Binder edits against an ECF-subfamily sigma-70 factor

The target is an RNA polymerase sigma-70 factor of the ECF subfamily from Sphingobacteriaceae, and the binder is a minibinder of 83 residues.

Target sequence: MEVVAKNWDNKQLVEHLVEGDQLAFEFVVRQYSGDLLQRAFQWTKDQHQAADLVQDVLLDLWERHSNLQVTASLQGYLYSMLKHRFLRLVSRSNLHEQAMSHLLQRMDQLQSSILDVMAASDLQQTLSAVVDRLPENMRKIFVLRNEDYTLREIAQALGLAEQTVKSYHSELNRRIKEAILAKHPDISHSLLVLIIAKLMEN

Starting binder sequence: SDIDELIDFVEENYEELEKIYQKFAKLAERVEEEAEDDDDDDDDDNEEMLKKLKKILKDLREILEELKEFLKELEKEREEEEQ

Backbone model:
């Protein structure tokens, strides 16, 4: 049972939280408290206020576990809770709170779409392993593409015909897709497009 | 003051979303380039992702504009408090 907690993906973790699983809650506290505290401190400029905000968020999570409505990621859900609580702390009027709370809610509604795009970065280790095994010309094309050179510019830089670079680029993309699908067979094809487009980002 | 803290909070949310907007704009450009360079079955996947990215960009731009207007109102209120 303890081993299962270490291997939970985000969806599984939320499902266990909804069921009232104390190990899932302890995992969330361990994994997210530091990040939440750092962000809260950036806003409050006060260590005690930051700790109180984070404690309130985690307590609310536990008290509301059966009614969680996480549509994207738990990290985003917790961050949204933290933003709303800070807003309430600093608002001088109901008008300020209502105006900004409405905007935060609209940002929350975008969260699932944003998370789908941002989840591409979680495959960076798989991508790195594939790139390391590429033939040298394919690896050079990968690196230059990642630096935003066009295939025409890459052809000039490498002294190759454009059609040759296009062929290597297509084969490179095929190998990347196959390697990612081998490790993550349920990944959406739209997300694969994003991974290829984002390649080794930031 | 509380108004200063609220202004800083709104500015940070604006900057966060603007960075996300720029990332998605660059990704949409890259997806368009991949679709032009690739002539196979991936065209449907590229078009689907591009549509999703363009919708996200539109929604982000609308929120960014509203945050900017709210920030202007808060800055005006801060000026009134300094008098």

The structures and the outcomes below are all computed, the outcomes being judged from the interfaces of predicted complexes, and none of them is measured.

The first candidate carries E5L+I20T, and the template is the starting design. Both positions lie in helix 1 of the binder. E5 rests against the target's V90, while I20 has no steady partner on the target. With the two edits, target engagement is predicted to improve on the template. L5 keeps the contact with V90, T20 still has no steady partner, and the binder's D2 shifts from the target's R92 to V90. A likely reason is that leucine suits an aliphatic neighbour better than a charged glutamate does, though the pair is not separated. Both edits are carried forward.

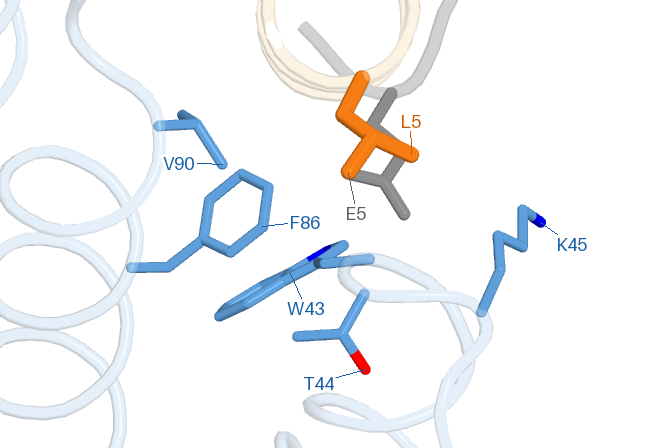
Close-up of E5L beside the target's W43, T44, K45, F86 and V90, with the old side chain in gray, the new one in orange and the target in blue. Only one of the repeated predictions is pictured each time, with dashes for its possible hydrogen bonds; some don't hold up in repeat predictions, and the text doesn't count them.

The second candidate tests E33Y+D45E+N46F. E33, in helix 1, only grazes the target's R145; in helix 2, D45 lies against H189 and N46 against V193. Against the target, the three edits are predicted to make for an unchanged binder, and the template stays as it is. Each new side chain meets the same target residue as the old one. F46 offers V193 a larger nonpolar surface, but M49 loses its own contact with V193, which may cancel any gain.

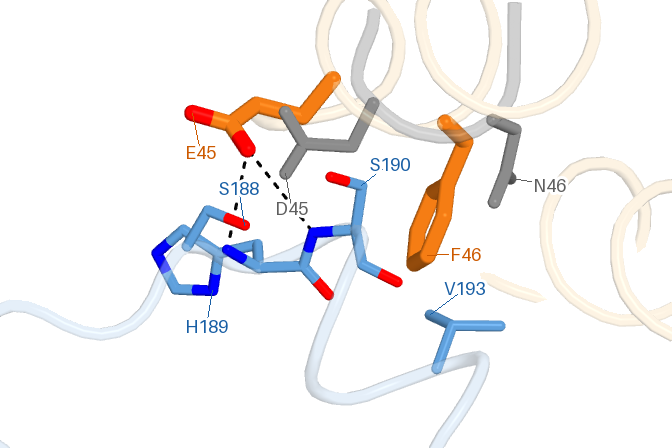
Close-up of D45E and N46F near the target's S188, H189, S190 and V193.

The next candidate combines E12L+D42F+L74I. E12, in helix 1, hydrogen-bonds to the target's W43; D42, in helix 2, forms a salt bridge with K177; and L74, also in helix 2, packs against H96. Following these edits, the modelled complex is about equally stable, and none is kept. L12 turns to the target's Q42, F42 finds no steady partner, and I74 stays on H96. The salt bridge between the binder's E16 and the target's K83 also disappears. The polar contacts lost here therefore seem to carry little weight in this context, or their loss is offset elsewhere.

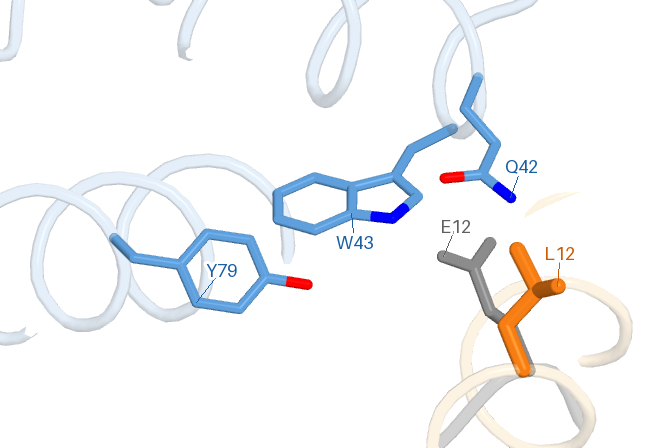
Close-up of E12L near the target's Q42, W43 and Y79.

M49L+I63R follows, with both edits in helix 2. M49 packs against the target's S190, V193 and L194, and I63 against R106 and M107. Under the pair, predicted affinity for the target goes down sharply, and the template is retained. L49 keeps all three of its predecessor's contacts. R63 still lies against R106 but no longer meets M107, and it brings a positive charge close to another. That repulsion is a plausible cause, although the pair does not isolate it.

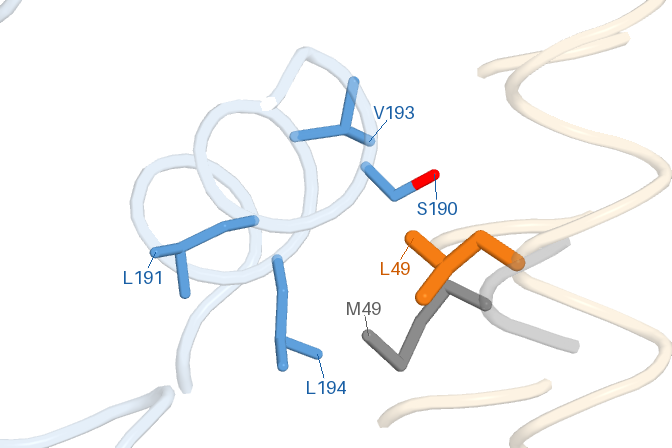
Close-up of M49L near the target's S190, L191, V193 and L194.

The following candidate enlarges two leucines, L6F+L60W. L6, in helix 1, packs against the target's V90 and H96; L60, in helix 2, packs against L110. The edits appear to be neutral for predicted binding, and the template does not change. F6 reaches L87 and M100 as well as V90 and H96, and W60 adds I114 to L110. Contacts from D2, E34 and E48 are lost at the same time, so the wider reach of the aromatic rings may simply be paid for elsewhere.

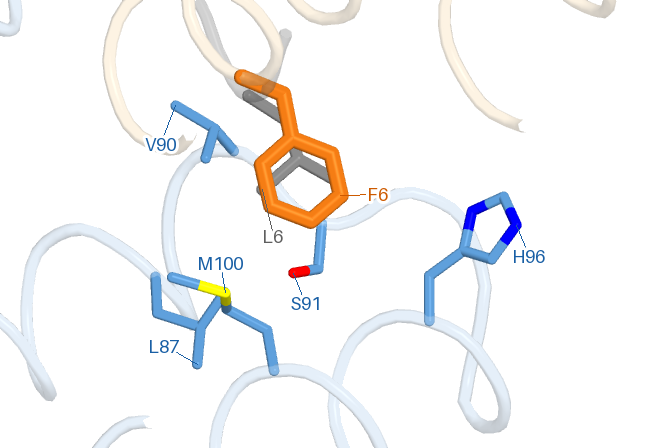
Close-up of L6F near the target's L87, V90, S91, H96 and M100.

I3L+F9Q+D59Y changes two positions in helix 1 and one in helix 2. I3 packs against the target's R92, and D59 against L110. F9 is surrounded by W43, K83, F86, M100 and L104. Relative to the template, target engagement is predicted to be greatly reduced, and the edits are dropped. The model no longer places the binder reliably, so no new contacts can be described. The change at F9 offers a plausible reason, since a polar amide replaces an aromatic ring among largely nonpolar neighbours, but the three edits are not separated.

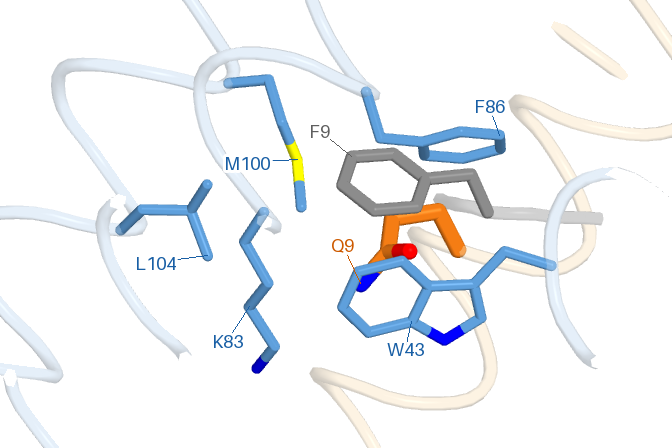
Close-up of F9Q near the target's W43, K83, F86, M100 and L104.

I3T+L5A+N13A shortens three side chains in helix 1. I3 packs against the target's R92 and L5 against V90, while N13 hydrogen-bonds to K83 and packs against M100 and M107. Against the target, this combination is predicted to make for a far worse binder, and the template stands. T3, A5 and A13 touch their surroundings only lightly, and the hydrogen bond to K83 is gone. The common thread is probably lost contact surface, with no way to apportion the damage among the three.

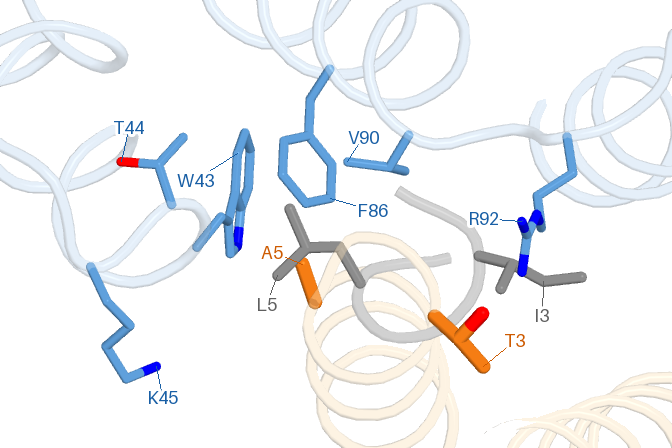
Close-up of L5A and I3T near the target's W43, T44, K45, F86, V90 and R92.

The next candidate carries E66F+F70L in helix 2. E66 packs against the target's L103 and forms a salt bridge with R106; F70 packs against H96, A99 and M100. Following the edits, the modelled complex is much less stable, and neither is kept. F66 holds L103 and gains A99 but cannot pair with the charge on R106, and L70 retains only M100. Loss of a charge pair and of aromatic surface may both contribute.

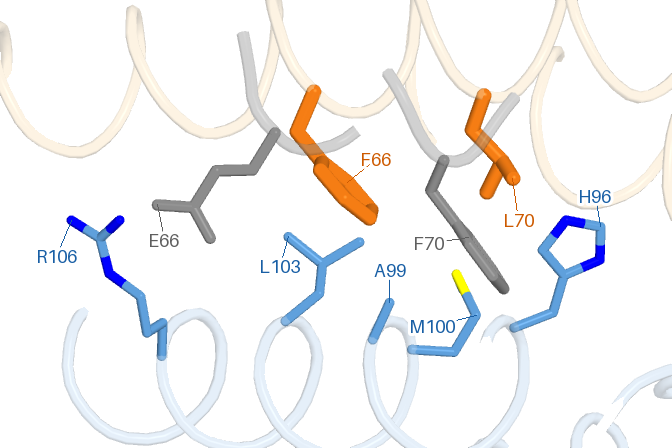
Close-up of E66F and F70L near the target's H96, A99, M100, L103 and R106.

E16I+V31T+M49L draws on both helices. In helix 1, E16 forms a salt bridge with the target's K83 and V31 packs against V193; in helix 2, M49 packs against S190, V193 and L194. Under these edits, affinity for the target is predicted to go down, and the template is unchanged. I16 and T31 have no steady partners, and L49 keeps only L194. Isoleucine cannot answer the charge on K83, and threonine is more polar than valine beside V193, so either may weaken the fit.

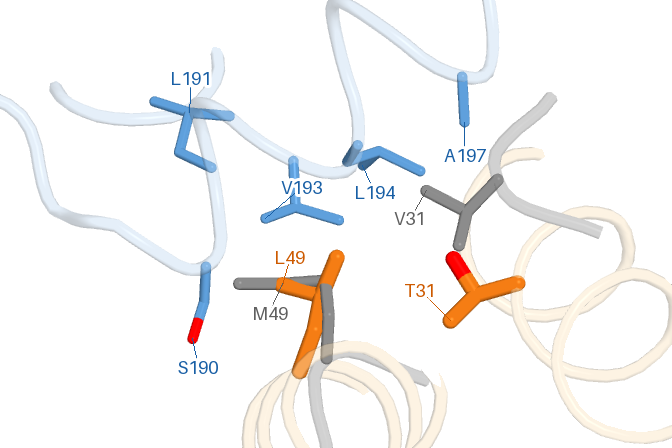
Close-up of M49L and V31T near the target's S190, L191, V193, L194 and A197.

N13L+L17F+D45T comes next. In helix 1, N13 hydrogen-bonds to the target's K83 and packs against M100 and M107, and L17 packs against M107. D45, in helix 2, lies against H189. The three edits together appear to compromise predicted binding, and they are set aside. L13 touches K83 and M107 without the hydrogen bond, F17 stays on M107, and T45 moves to S190. The binder's F9 also loses M100 and L104, which suggests that the bulkier side chains disturb the packing around it.

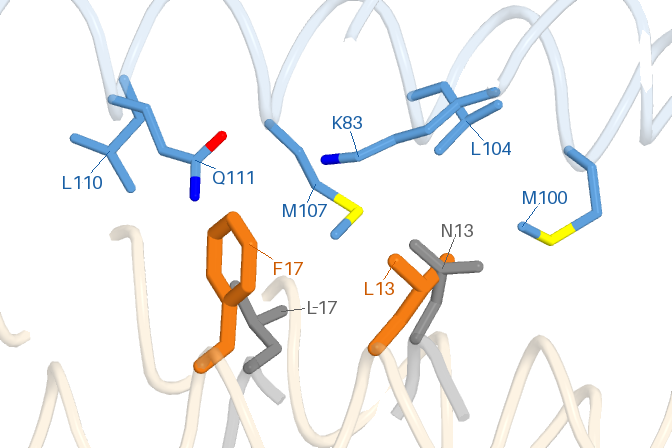
Close-up of N13L and L17F near the target's K83, M100, L104, M107, L110 and Q111.

L5F+F24I+L74F changes two positions in helix 1 and one in helix 2. L5 packs against the target's V90, F24 against I114 and L115, and L74 against H96. Target engagement is predicted to be reduced relative to the template, which is kept. F5 and F74 hold their old partners, whereas I24 makes only slight contact with I114 and M118. The smaller side chain at position 24 may leave that region underfilled, but the aromatic edits could matter too.

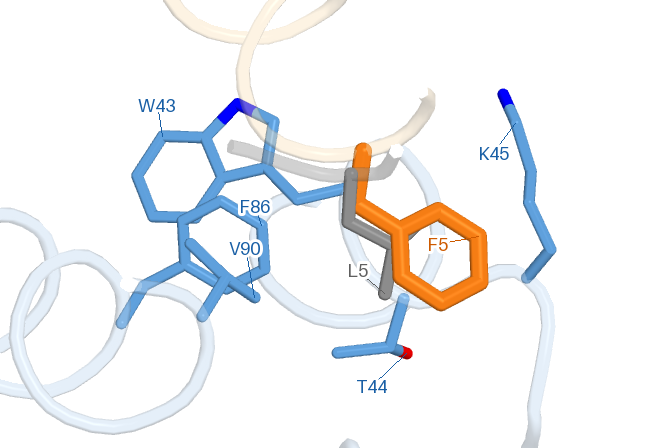
Close-up of L5F near the target's W43, T44, K45, F86 and V90.

D2E+D42E lengthens two acidic side chains, one in each helix. D2 packs against the target's V90, and D42 forms a salt bridge with K177. Against the target, the pair is predicted to make for an essentially unchanged binder, so the template remains. E42 preserves the salt bridge, while E2 only brushes L89, V90 and R92. Since both edits conserve charge, a small effect is unsurprising.

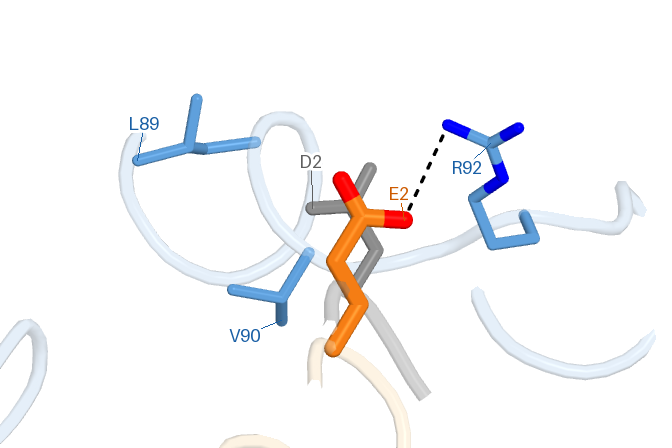
Close-up of D2E near the target's L89, V90 and R92.

D2K+L17N+L27I alters three positions in helix 1. D2 packs against the target's V90, L17 against M107, and L27 against L194. Following the edits, the modelled complex is more stable. K2 and N17 keep their partners, I27 has no steady one, and the binder's L67 gains M107. These contacts do not explain the gain, because several others are lost. All three edits join the template.

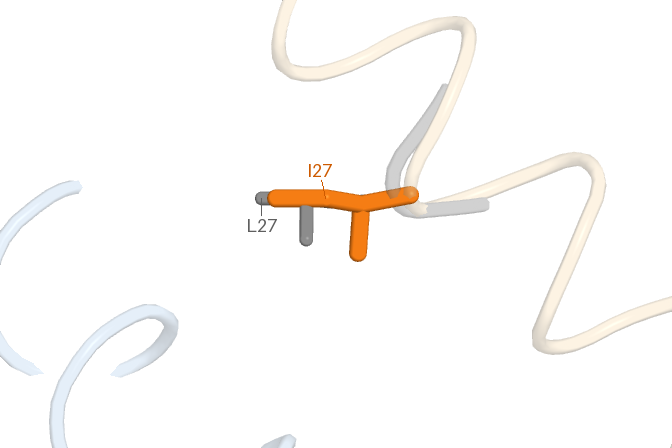
Close-up of L27I, with the old binder laid onto the new pose and no target residue close enough to be drawn.

I3L+F24M+L53I exchanges nonpolar side chains for others. In helix 1, I3 packs against the target's R92 and F24 against I114, V117 and M118; in helix 2, L53 packs against V117. Under these edits, predicted affinity for the target goes up. Every replaced side chain keeps its partners, and T20, K23 and I27 gain contacts with I114, M118 and V117 respectively. Flexible methionine may allow closer packing here, though the three edits are not separated. They are all carried forward.

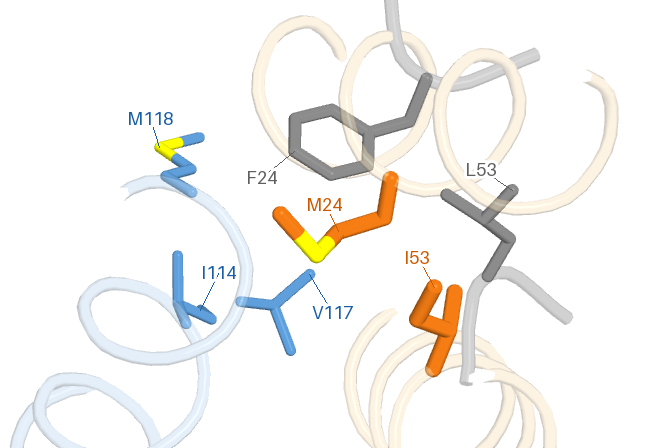
Close-up of F24M and L53I near the target's I114, V117 and M118.

I27V+R30E again concerns helix 1. I27 now packs against the target's V117, M118 and S121, and R30 hydrogen-bonds to S121 and packs against Q125. The edits appear to be neutral for predicted binding, and the template is kept. V27 retains only S121, and E30 scarcely meets S121 and Q125. M49 gains V117, which may compensate in part.

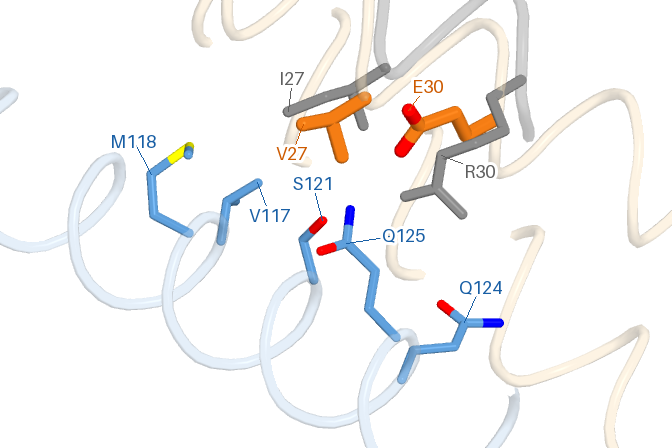
Close-up of I27V and R30E near the target's V117, M118, S121, Q124 and Q125.

V10L+I56L+E81Q spans both helices. V10, in helix 1, only skims the target's M100; in helix 2, I56 packs against S113 and I114, and E81 forms a salt bridge with R92. Target engagement is predicted to be greatly reduced, and the template stands. L10 packs more fully on M100, but L56 loses I114 and the uncharged Q81 cannot maintain the salt bridge. L6 and F9 also lose contacts, so the cause cannot be assigned to one edit.

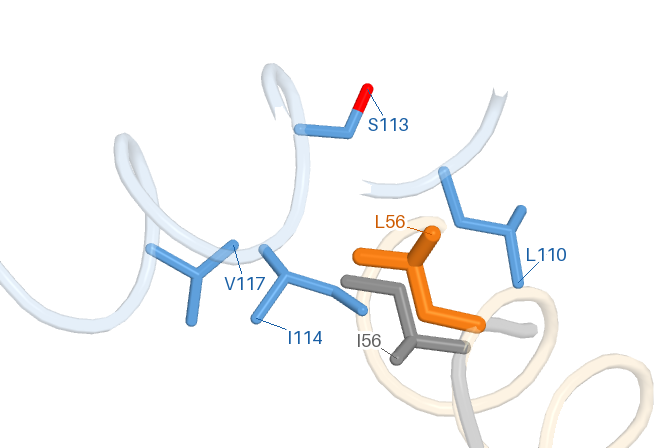
Close-up of I56L near the target's L110, S113, I114 and V117.

L6F+D41G revisits position 6 in helix 1 and adds a change in helix 2. L6 packs against the target's V90 and H96, and D41 has no steady partner. Against the target, the pair is predicted to make for an unchanged binder, and the template is not replaced. F6 again adds L87 and M100, while K2 loses V90. G41 remains without a partner, in keeping with a small effect there.

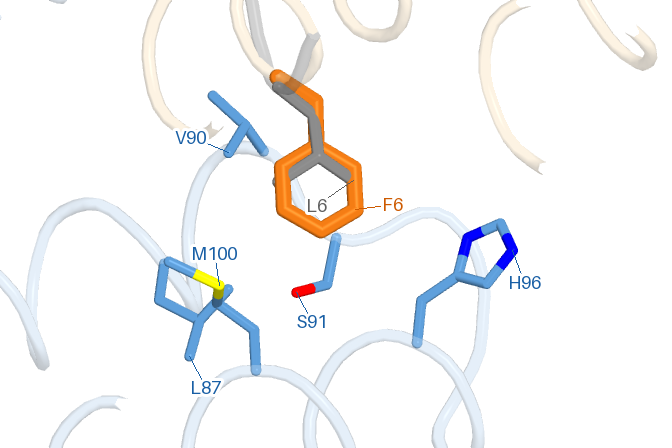
Close-up of L6F near the target's L87, V90, S91, H96 and M100.

The best design overall is therefore the candidate that introduced I3L+F24M+L53I, which also carries E5L+I20T and D2K+L17N+L27I. It is predicted to be far better than the starting design.

Final binder sequence: SKLDLLIDFVEENYEENEKTYQKMAKIAERVEEEAEDDDDDDDDDNEEMLKKIKKILKDLREILEELKEFLKELEKEREEEEQ

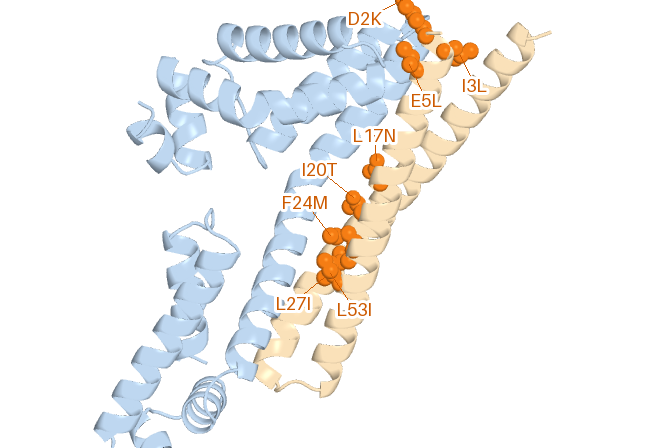
The whole final complex, with the target in pale blue, the binder in pale orange and the side chains that differ from the start as orange spheres.

Taken together, the predictions favor a binder whose two helices present a largely nonpolar face to this target, bordered by well-placed charges. In helix 1, F9 sits among the target's W43, K83, F86 and M100, and an aromatic side chain is the safer choice there. Position 5 favors leucine beside V90, since the candidates with alanine or phenylalanine fare worse, though always with other edits. Position 6 accepts leucine or phenylalanine. At position 13, asparagine serves both K83 and the nearby methionines, and neither alanine nor leucine appears in a successful combination. Position 24 favors methionine against I114, V117 and M118, while position 27 tolerates isoleucine or valine.

In helix 2, I53, I56, L60, I63, L67, F70 and L74 supply the nonpolar surface, and E62, E66 and E81 face the target's R106 and R92 with the opposite charge. The predictions advise against placing a positive charge at position 63, and against giving up the acid at 66 together with the aromatic ring at 70. They also caution against combining a neutral side chain at 81 with changes at 10 and 56, although none of these losses is traced to a single edit. By contrast, the polar contacts of E12 and R30 can be lost in combinations that leave the prediction about level. Extra contacts are no guarantee either, as the wider reach of F6 brings no predicted gain.